Fitting a nanobody to a Pontibacter STAS/SEC14 protein

A helical glutamate, hydrogen-bonded to three consecutive backbone positions of a nanobody loop, marks this site on a STAS/SEC14 domain-containing protein from Pontibacter.

Target sequence: MMISRNNTSEVRFDPLHDRLQVHCSRSFDSAGFRSSLLEALTFAKAHYVKHWLLDLREIGELSEEDETWVYAQLFPEMMMTLGEENYLAVLIPEPCYQHLLKESGAEGLTSYNSFIIIHNFYEPEKAHAWLNRRSPHAA

Starting nanobody: QVQLQESGGGLVEAGGSLRLSCLGSGLLSNLLSVGWFRQAPGKEREFVASIDTIGGSTNYADSVKGRFTISRDNAKNTVYLQMSSLKPEDTAVYYCAGRYLTLPSVWGQGTQVTVSS

This is the structural model for those sequences.
């Protein structure tokens, strides 16, 4: 189900898996990106959705400013309104994934807090499988 | 991007204590988390401890639980690793690392900790 679409990003809801999916296109625009995430958050708050797929494979790395906005603005609202065990799978290009793995080991691919649990992937099927499990911290 | 600088390493007797500091050149709150890793000669780098920017949650390797404490002072833009009950096997170069969501991690240059018996 389409929730929103702009030049940069598309937000869909998958009712079968109770999952928000945010796809960022190569025509990246920071304002469009942030708007899409806020619309996804509005939907998540209204429908109690705690599983997110953020597909960044077409753009790779976010700017430091956009990453800071995510941690400083988006994540606190998710924590305050949805509580614990929000799961965010982040799809990135394989070179980005391999670099993270090399620098930080497997621990650099996963968050360490119980409010927002984050894992990076480069293979969509593994990201979907991770989100489908009821205990993703066991992965 | 944030740049990190460690300090506080040195020589300490077994059972002693030492506090490491990680100072950021940009705001550490621009990072998803800040952590400590260590590498002994001939061994792979291993995770020690981390502290999340959001919520301040901490995590520790099993080998240091109960002996090490990670903390943050936002006013000083610094993350600390308080090490207690040090053992010779804690001897390593300790690195501060900052994690982003998608950007490559940032690493300090490392500080040597040597624990003598």
């Amino acid at each position: 189900m389409m929730i929103s679409r702009n030049n940069t990003s598309e937000v869909r809801f998958d009712p079968l898996h109770d999952r928000l999916q945010v796809h960022c296109s190569r025509s990246f625009d920071s304002a469009g990106f942030r708007s899409s995430l806020l619309e996804a958050l509005t939907f998540a708050k209204a429908h109690y959705v705690k599983h997110w797929l953020l597909d960044l494979r077409e753009i790779g790395e976010l700017s430091e400013e956009d990453e800071t906005w995510v941690y400083a603005q988006l994540f606190p609202e998710m924590m305050m309104t949805l509580g614990e065990e929000n799961y965010l799978a982040v799809l990135i290009p394989e070179p980005c994934y391999q670099h993270l793995l090399k620098e930080s080991g497997a621990e650099g691919l996963t968050s360490y807090n119980s409010f927002i649990i984050i894992h990076n992937f480069y293979e969509p099927e593994k990201a979907h499988a991770w989100l489908n499990r009821r205990s993703p911290h066991a992965a | 991007q944030v740049q990190l600088q460690e300090s506080g390493g040195g020589l300490v007797e077994a059972g002693g204590s030492l506090r490491l500091s990680c100072l950021g050149s940009g705001l550490l709150s621009n990072l998803l988390s800040v952590g400590w890793f260590r590498q002994a000669p001939g061994k792979e780098r291993e995770f020690v401890a981390s502290i999340d920017t959001i919520g301040g949650s901490t995590n520790y390797a099993d080998s240091v639980k109960g002996r090490f404490t990670i903390s943050r002072d936002n006013a000083k833009n610094t993350v600390y690793l308080q090490m207690s009950s040090l053992k010779p096997e804690d001897t390593a170069v300790y690195y501060c690392a900052g994690r982003y969501l998608t950007l490559p991690s940032v690493w300090g240059q490392g500080t040597q900790v040597t624990v003598s018996s």

Numbering runs sequentially along each chain, without an antibody scheme. The glutamate is target E67, and its partners are L101, T102 and L103 in the binder's CDR3. CDR1 meets target Y71, while CDR2 reaches target F75, M79 and N113. All structures and binding effects here are computed, and none has been checked by experiment. Each candidate is built from and compared with the working design, the best so far.

1. I54Q/P104R leaves the modelled interaction about the same, so the starting design stays. Binder residue 54 trades nonpolar contact with target F75 and M79 for contact with Y71 and a hydrogen bond to its backbone. Binder R104 adds a hydrogen bond to target H99. The new bonds may merely offset the lost packing.

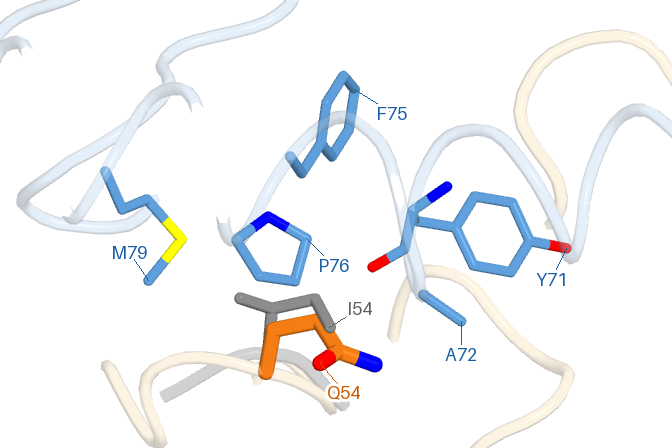
I54Q beside target Y71, F75 and M79, with the old side chain gray, the new one orange and target residues blue. Only one of the repeated predictions is pictured each time, with dashes for its possible hydrogen bonds; a bond that most other predictions lack is treated as absent in the text.

2. L31M/T102H underperforms badly in silico and yields no reliable pose. Binder L31 only grazes target Y71, but binder T102 sits against target L62 and hydrogen-bonds to its backbone and to E67. A histidine ring may be too large there, although the two swaps cannot be separated.

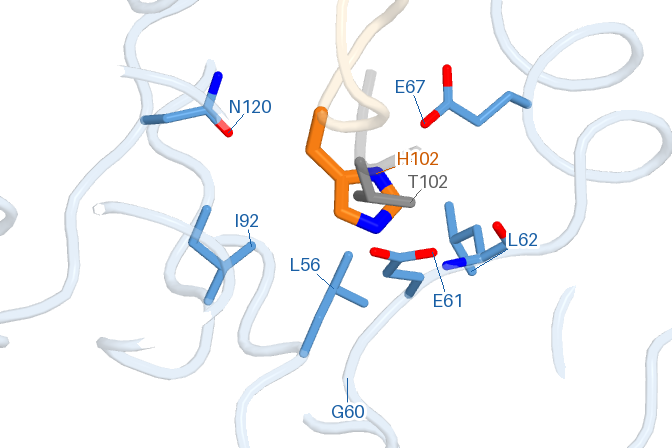
T102H among target L56, L62, E67 and I92.

3. N30Q/L101R/L103R is far less likely to bind, by the model, which cannot place it confidently. Binder N30 has little contact to lose, whereas the leucines lie against the target, L101 at E67, Y71 and I118, and L103 at E61, E64 and E67. Arginine seems harder to accommodate in the more hydrophobic setting of position 101.

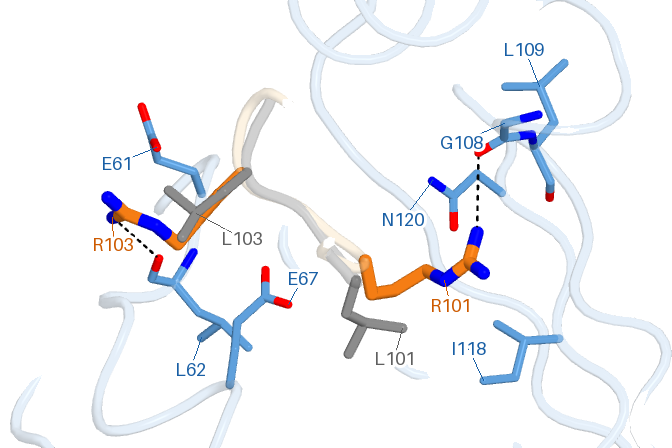
L101R and L103R near target E61, E67 and I118.

4. With L32E/S57T/L103R, the modelled interaction gets weaker. Binder R103 gains a salt bridge to target E61 and a hydrogen bond to the L62 backbone. However, binder E32 exchanges packing against target I118 for a bond to S111, and binder T57 loses target N113. Placing a charge beside the target's Y71 ring may cost more than the new bonds repay.

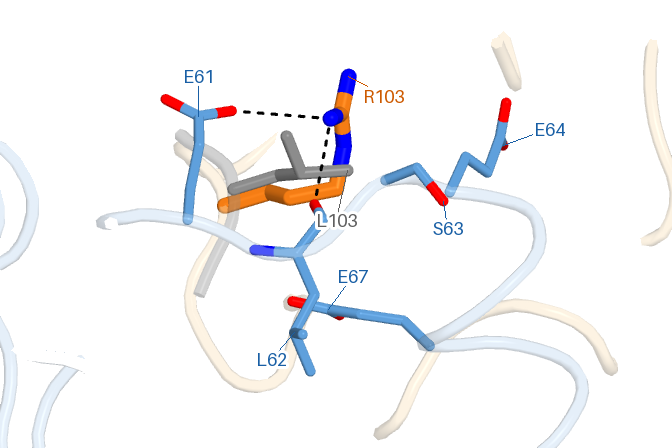
L103R alongside target E61, L62, E64 and E67.

5. S57D/N59S/L101F is expected to be a weaker binder. Binder positions 57 and 59 show no change in contacts, while F101 reaches additional hydrophobic target residues: L54, L62, L88 and V90. Yet its backbone bonds to target Y71 and N120 disappear, as does the bond from binder R99 to N120. The ring may fill space at the expense of loop geometry.

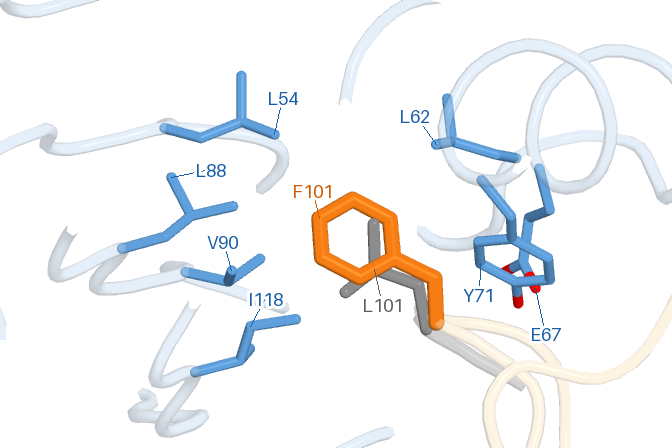
L101F among target L54, Y71, L88, V90 and I118.

6. Under N30R/P104F, the modelled interface deteriorates sharply, and no dependable pose emerges. Binder P104 rests against target H99 in the working design. Replacing proline could loosen CDR3, but a contribution from the new arginine cannot be excluded.

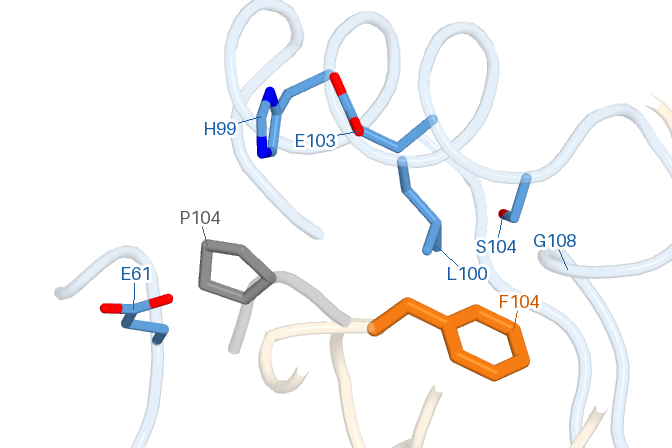
P104F near target H99, L100 and E103.

7. I54V/G55V/L103R outperforms the working design in silico and replaces it. Binder V54 keeps target M79 but loses F75, while binder V55 covers target M79, N113 and F115, where glycine offers almost nothing. Binder R103 adds a hydrogen bond to the target's L62 backbone. Since L103R also occurs in two unsuccessful candidates, its companions evidently matter, and the added CDR2 packing is a plausible contributor.

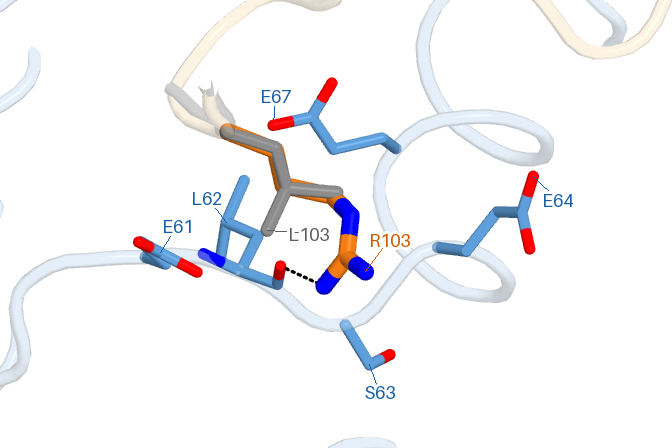
L103R with target L62, E64 and E67.

8. D52Y/S57Q/P104N makes the modelled interaction weaker. The new side chains hydrogen-bond to target S111, S114 and H99, respectively, but binder V54 loses target M79 and binder V55 loses target F115. Polar groups already bond well to water, so pairing them may not compensate for lost hydrophobic contact.

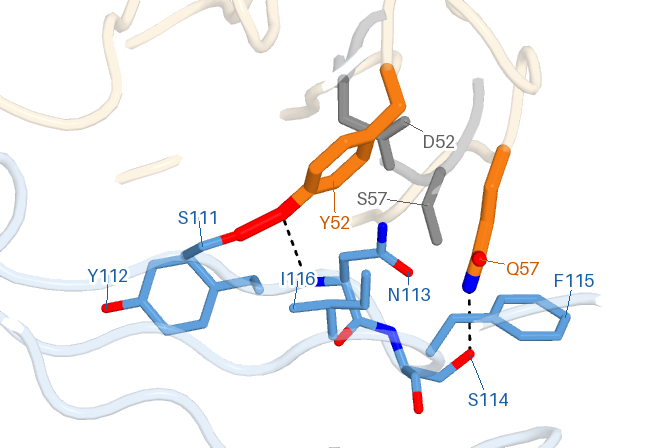
D52Y and S57Q beside target S111, N113, S114 and F115.

9. L31I/T102E/R103Q is expected to be a much weaker binder, and its placement is uncertain. Binder L31 is peripheral, but T102 and R103 both hydrogen-bond to target L62 and E67. Adding a negative charge and removing a positive one probably suits this acidic patch poorly.

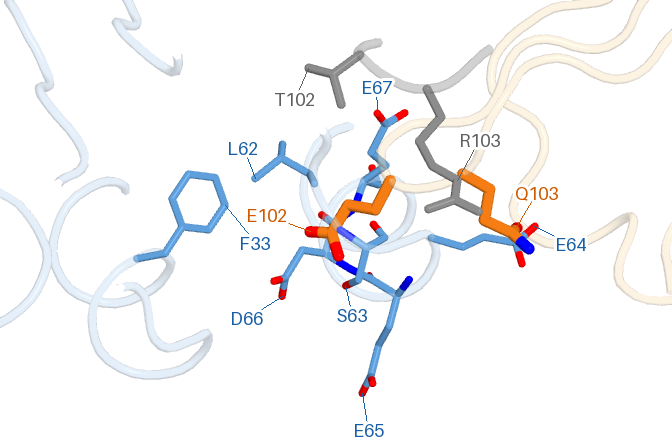
R103Q and T102E laid onto the earlier design's pose, near target L62, E64 and E67.

10. N30Y/L32A/P104D is less likely to bind, by the model. Binder Y30 gains packing against target E64 and T68, and binder D104 bonds to target H99. The short binder A32, however, no longer reaches target S111 or I118, and binder T102 stops packing against target L62. As in candidate 4, losing leucine's reach may be costly.

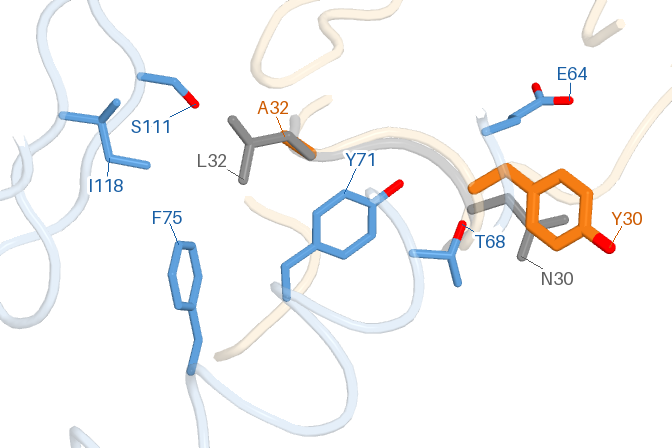
L32A and N30Y near target T68, Y71 and I118.

11. With S50T/V54Q, the modelled interface improves, and both swaps are carried forward. Binder Q54 shifts from target M79 to the aromatic Y71 and F75, while position 50 still makes no persistent contact. Elsewhere, binder L101 gains target V90 and stops packing against E67. Glutamine's length may help, but it also appears in the neutral candidate 1, so the contacts do not fully explain the gain.

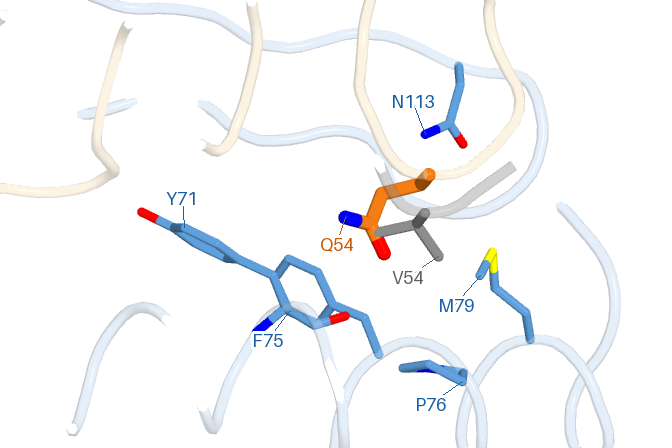
V54Q beside target Y71, F75 and M79.

12. L32P/R99V/R103K makes the modelled interaction far weaker, leaving no trustworthy pose. In the working design, binder L32 touches target Y71, S111 and I118, binder R99 bonds to target G108, T110 and N120, and binder R103 forms a salt bridge with target E61. Lysine preserves charge, but valine cannot supply arginine's hydrogen bonds and proline may distort CDR1.

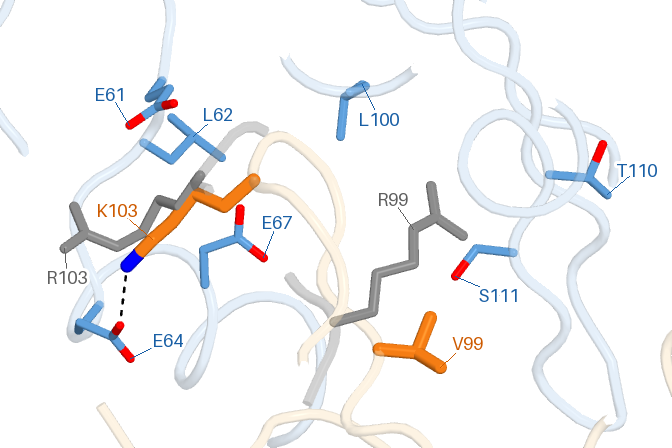
R103K and R99V with target E61, E67 and T110.

13. Y100F/T102V performs about equally in silico and is not kept. Binder F100 still lies against target E64 and E67 but lacks the hydroxyl that bonds to E64. Binder V102 gives up threonine's side-chain hydrogen bonds, retains the backbone bond to target E67 and gains target L56 and I92. Hydrophobic gains may balance polar losses.

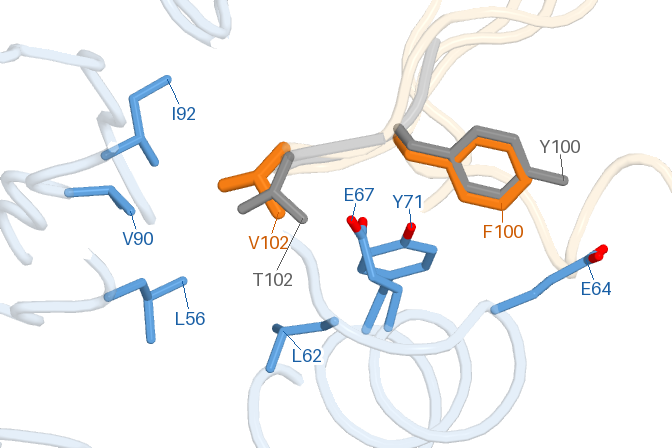
T102V and Y100F among target L56, E64, E67 and I92.

14. N59H/T102V/S105N is expected to be a stronger binder and becomes the working design. Binder V102 again reaches target L56 and I92, this time with binder Y100 intact. Binder H59 keeps a hydrogen bond to target E107 and adds packing against E107 and Y112. At binder position 105, the side-chain bond moves from target E103 to S104. The contrast with candidate 13 could reflect either accompanying swap or the retained tyrosine hydroxyl.

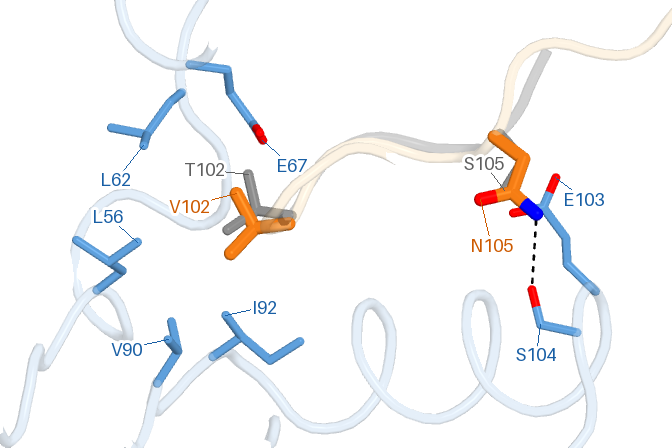
T102V and S105N with target L56, I92, E103 and S104.

15. With L31F/D52L/R99Y, the modelled interface deteriorates greatly. Binder F31 remains marginal, and L52 adds contact with target M79. Binder Y99, however, only skims the target, losing arginine's hydrogen bonds to the backbone of target L109 and T110. The binder's N-terminus also releases target E64. Tyrosine probably cannot replace arginine's several hydrogen-bond donors.

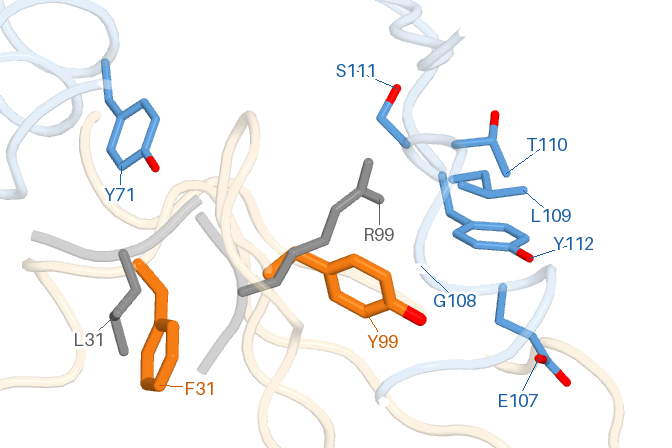
R99Y and L31F near target Y71, G108, L109 and T110.

16. Y100Q/V102Q underperforms by a wide margin in silico. Binder Q102 keeps valine's contacts and adds bonds to the backbone of target G60 and L62, but binder Q100 loses tyrosine's packing and its bond to target E64. Losing the ring is a likely cause, though glutamine may also crowd position 102.

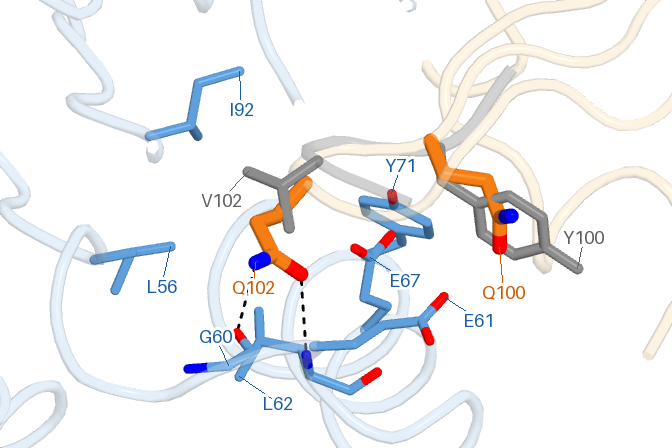
V102Q and Y100Q among target G60, L62, E67 and Y71.

The best design overall is candidate 14, which accumulates the swaps of candidates 7, 11 and 14. It differs from the start by S50T/I54Q/G55V/N59H/T102V/L103R/S105N and is predicted to be a far stronger binder.

Final nanobody: QVQLQESGGGLVEAGGSLRLSCLGSGLLSNLLSVGWFRQAPGKEREFVATIDTQVGSTHYADSVKGRFTISRDNAKNTVYLQMSSLKPEDTAVYYCAGRYLVRPNVWGQGTQVTVSS

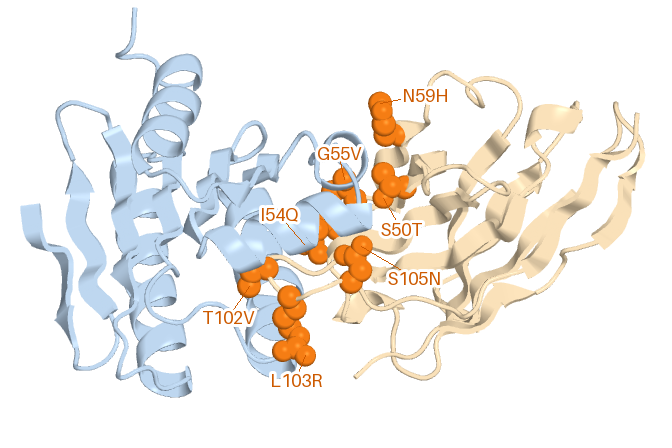
The final complex, with the target pale blue, the binder pale orange and side chains that differ from the start as orange spheres.

The predictions favor a binder whose CDR3 backbone stays bonded to target E67. Along that loop, they favor arginine at 99 for the target backbone around T110, an aromatic ring at 100, leucine at 101 beside target V90 and I118, and compact valine or threonine at 102. Arginine at 103 suits the acidic patch around target E61, and no candidate replacing binder P104 comes out ahead. Outside CDR3, the preferred binder has leucine at 32 against target Y71 and I118, glutamine at 54 and valine at 55 over target F75, M79 and F115, and histidine at 59 beside target E107 and Y112.

Because the swaps come in groups, these preferences remain inferences. They argue against bulky or charged replacements at binder positions 101 and 102, against removing binder L32, R99 or the ring at 100, and against adding surface hydrogen bonds at the expense of hydrophobic packing.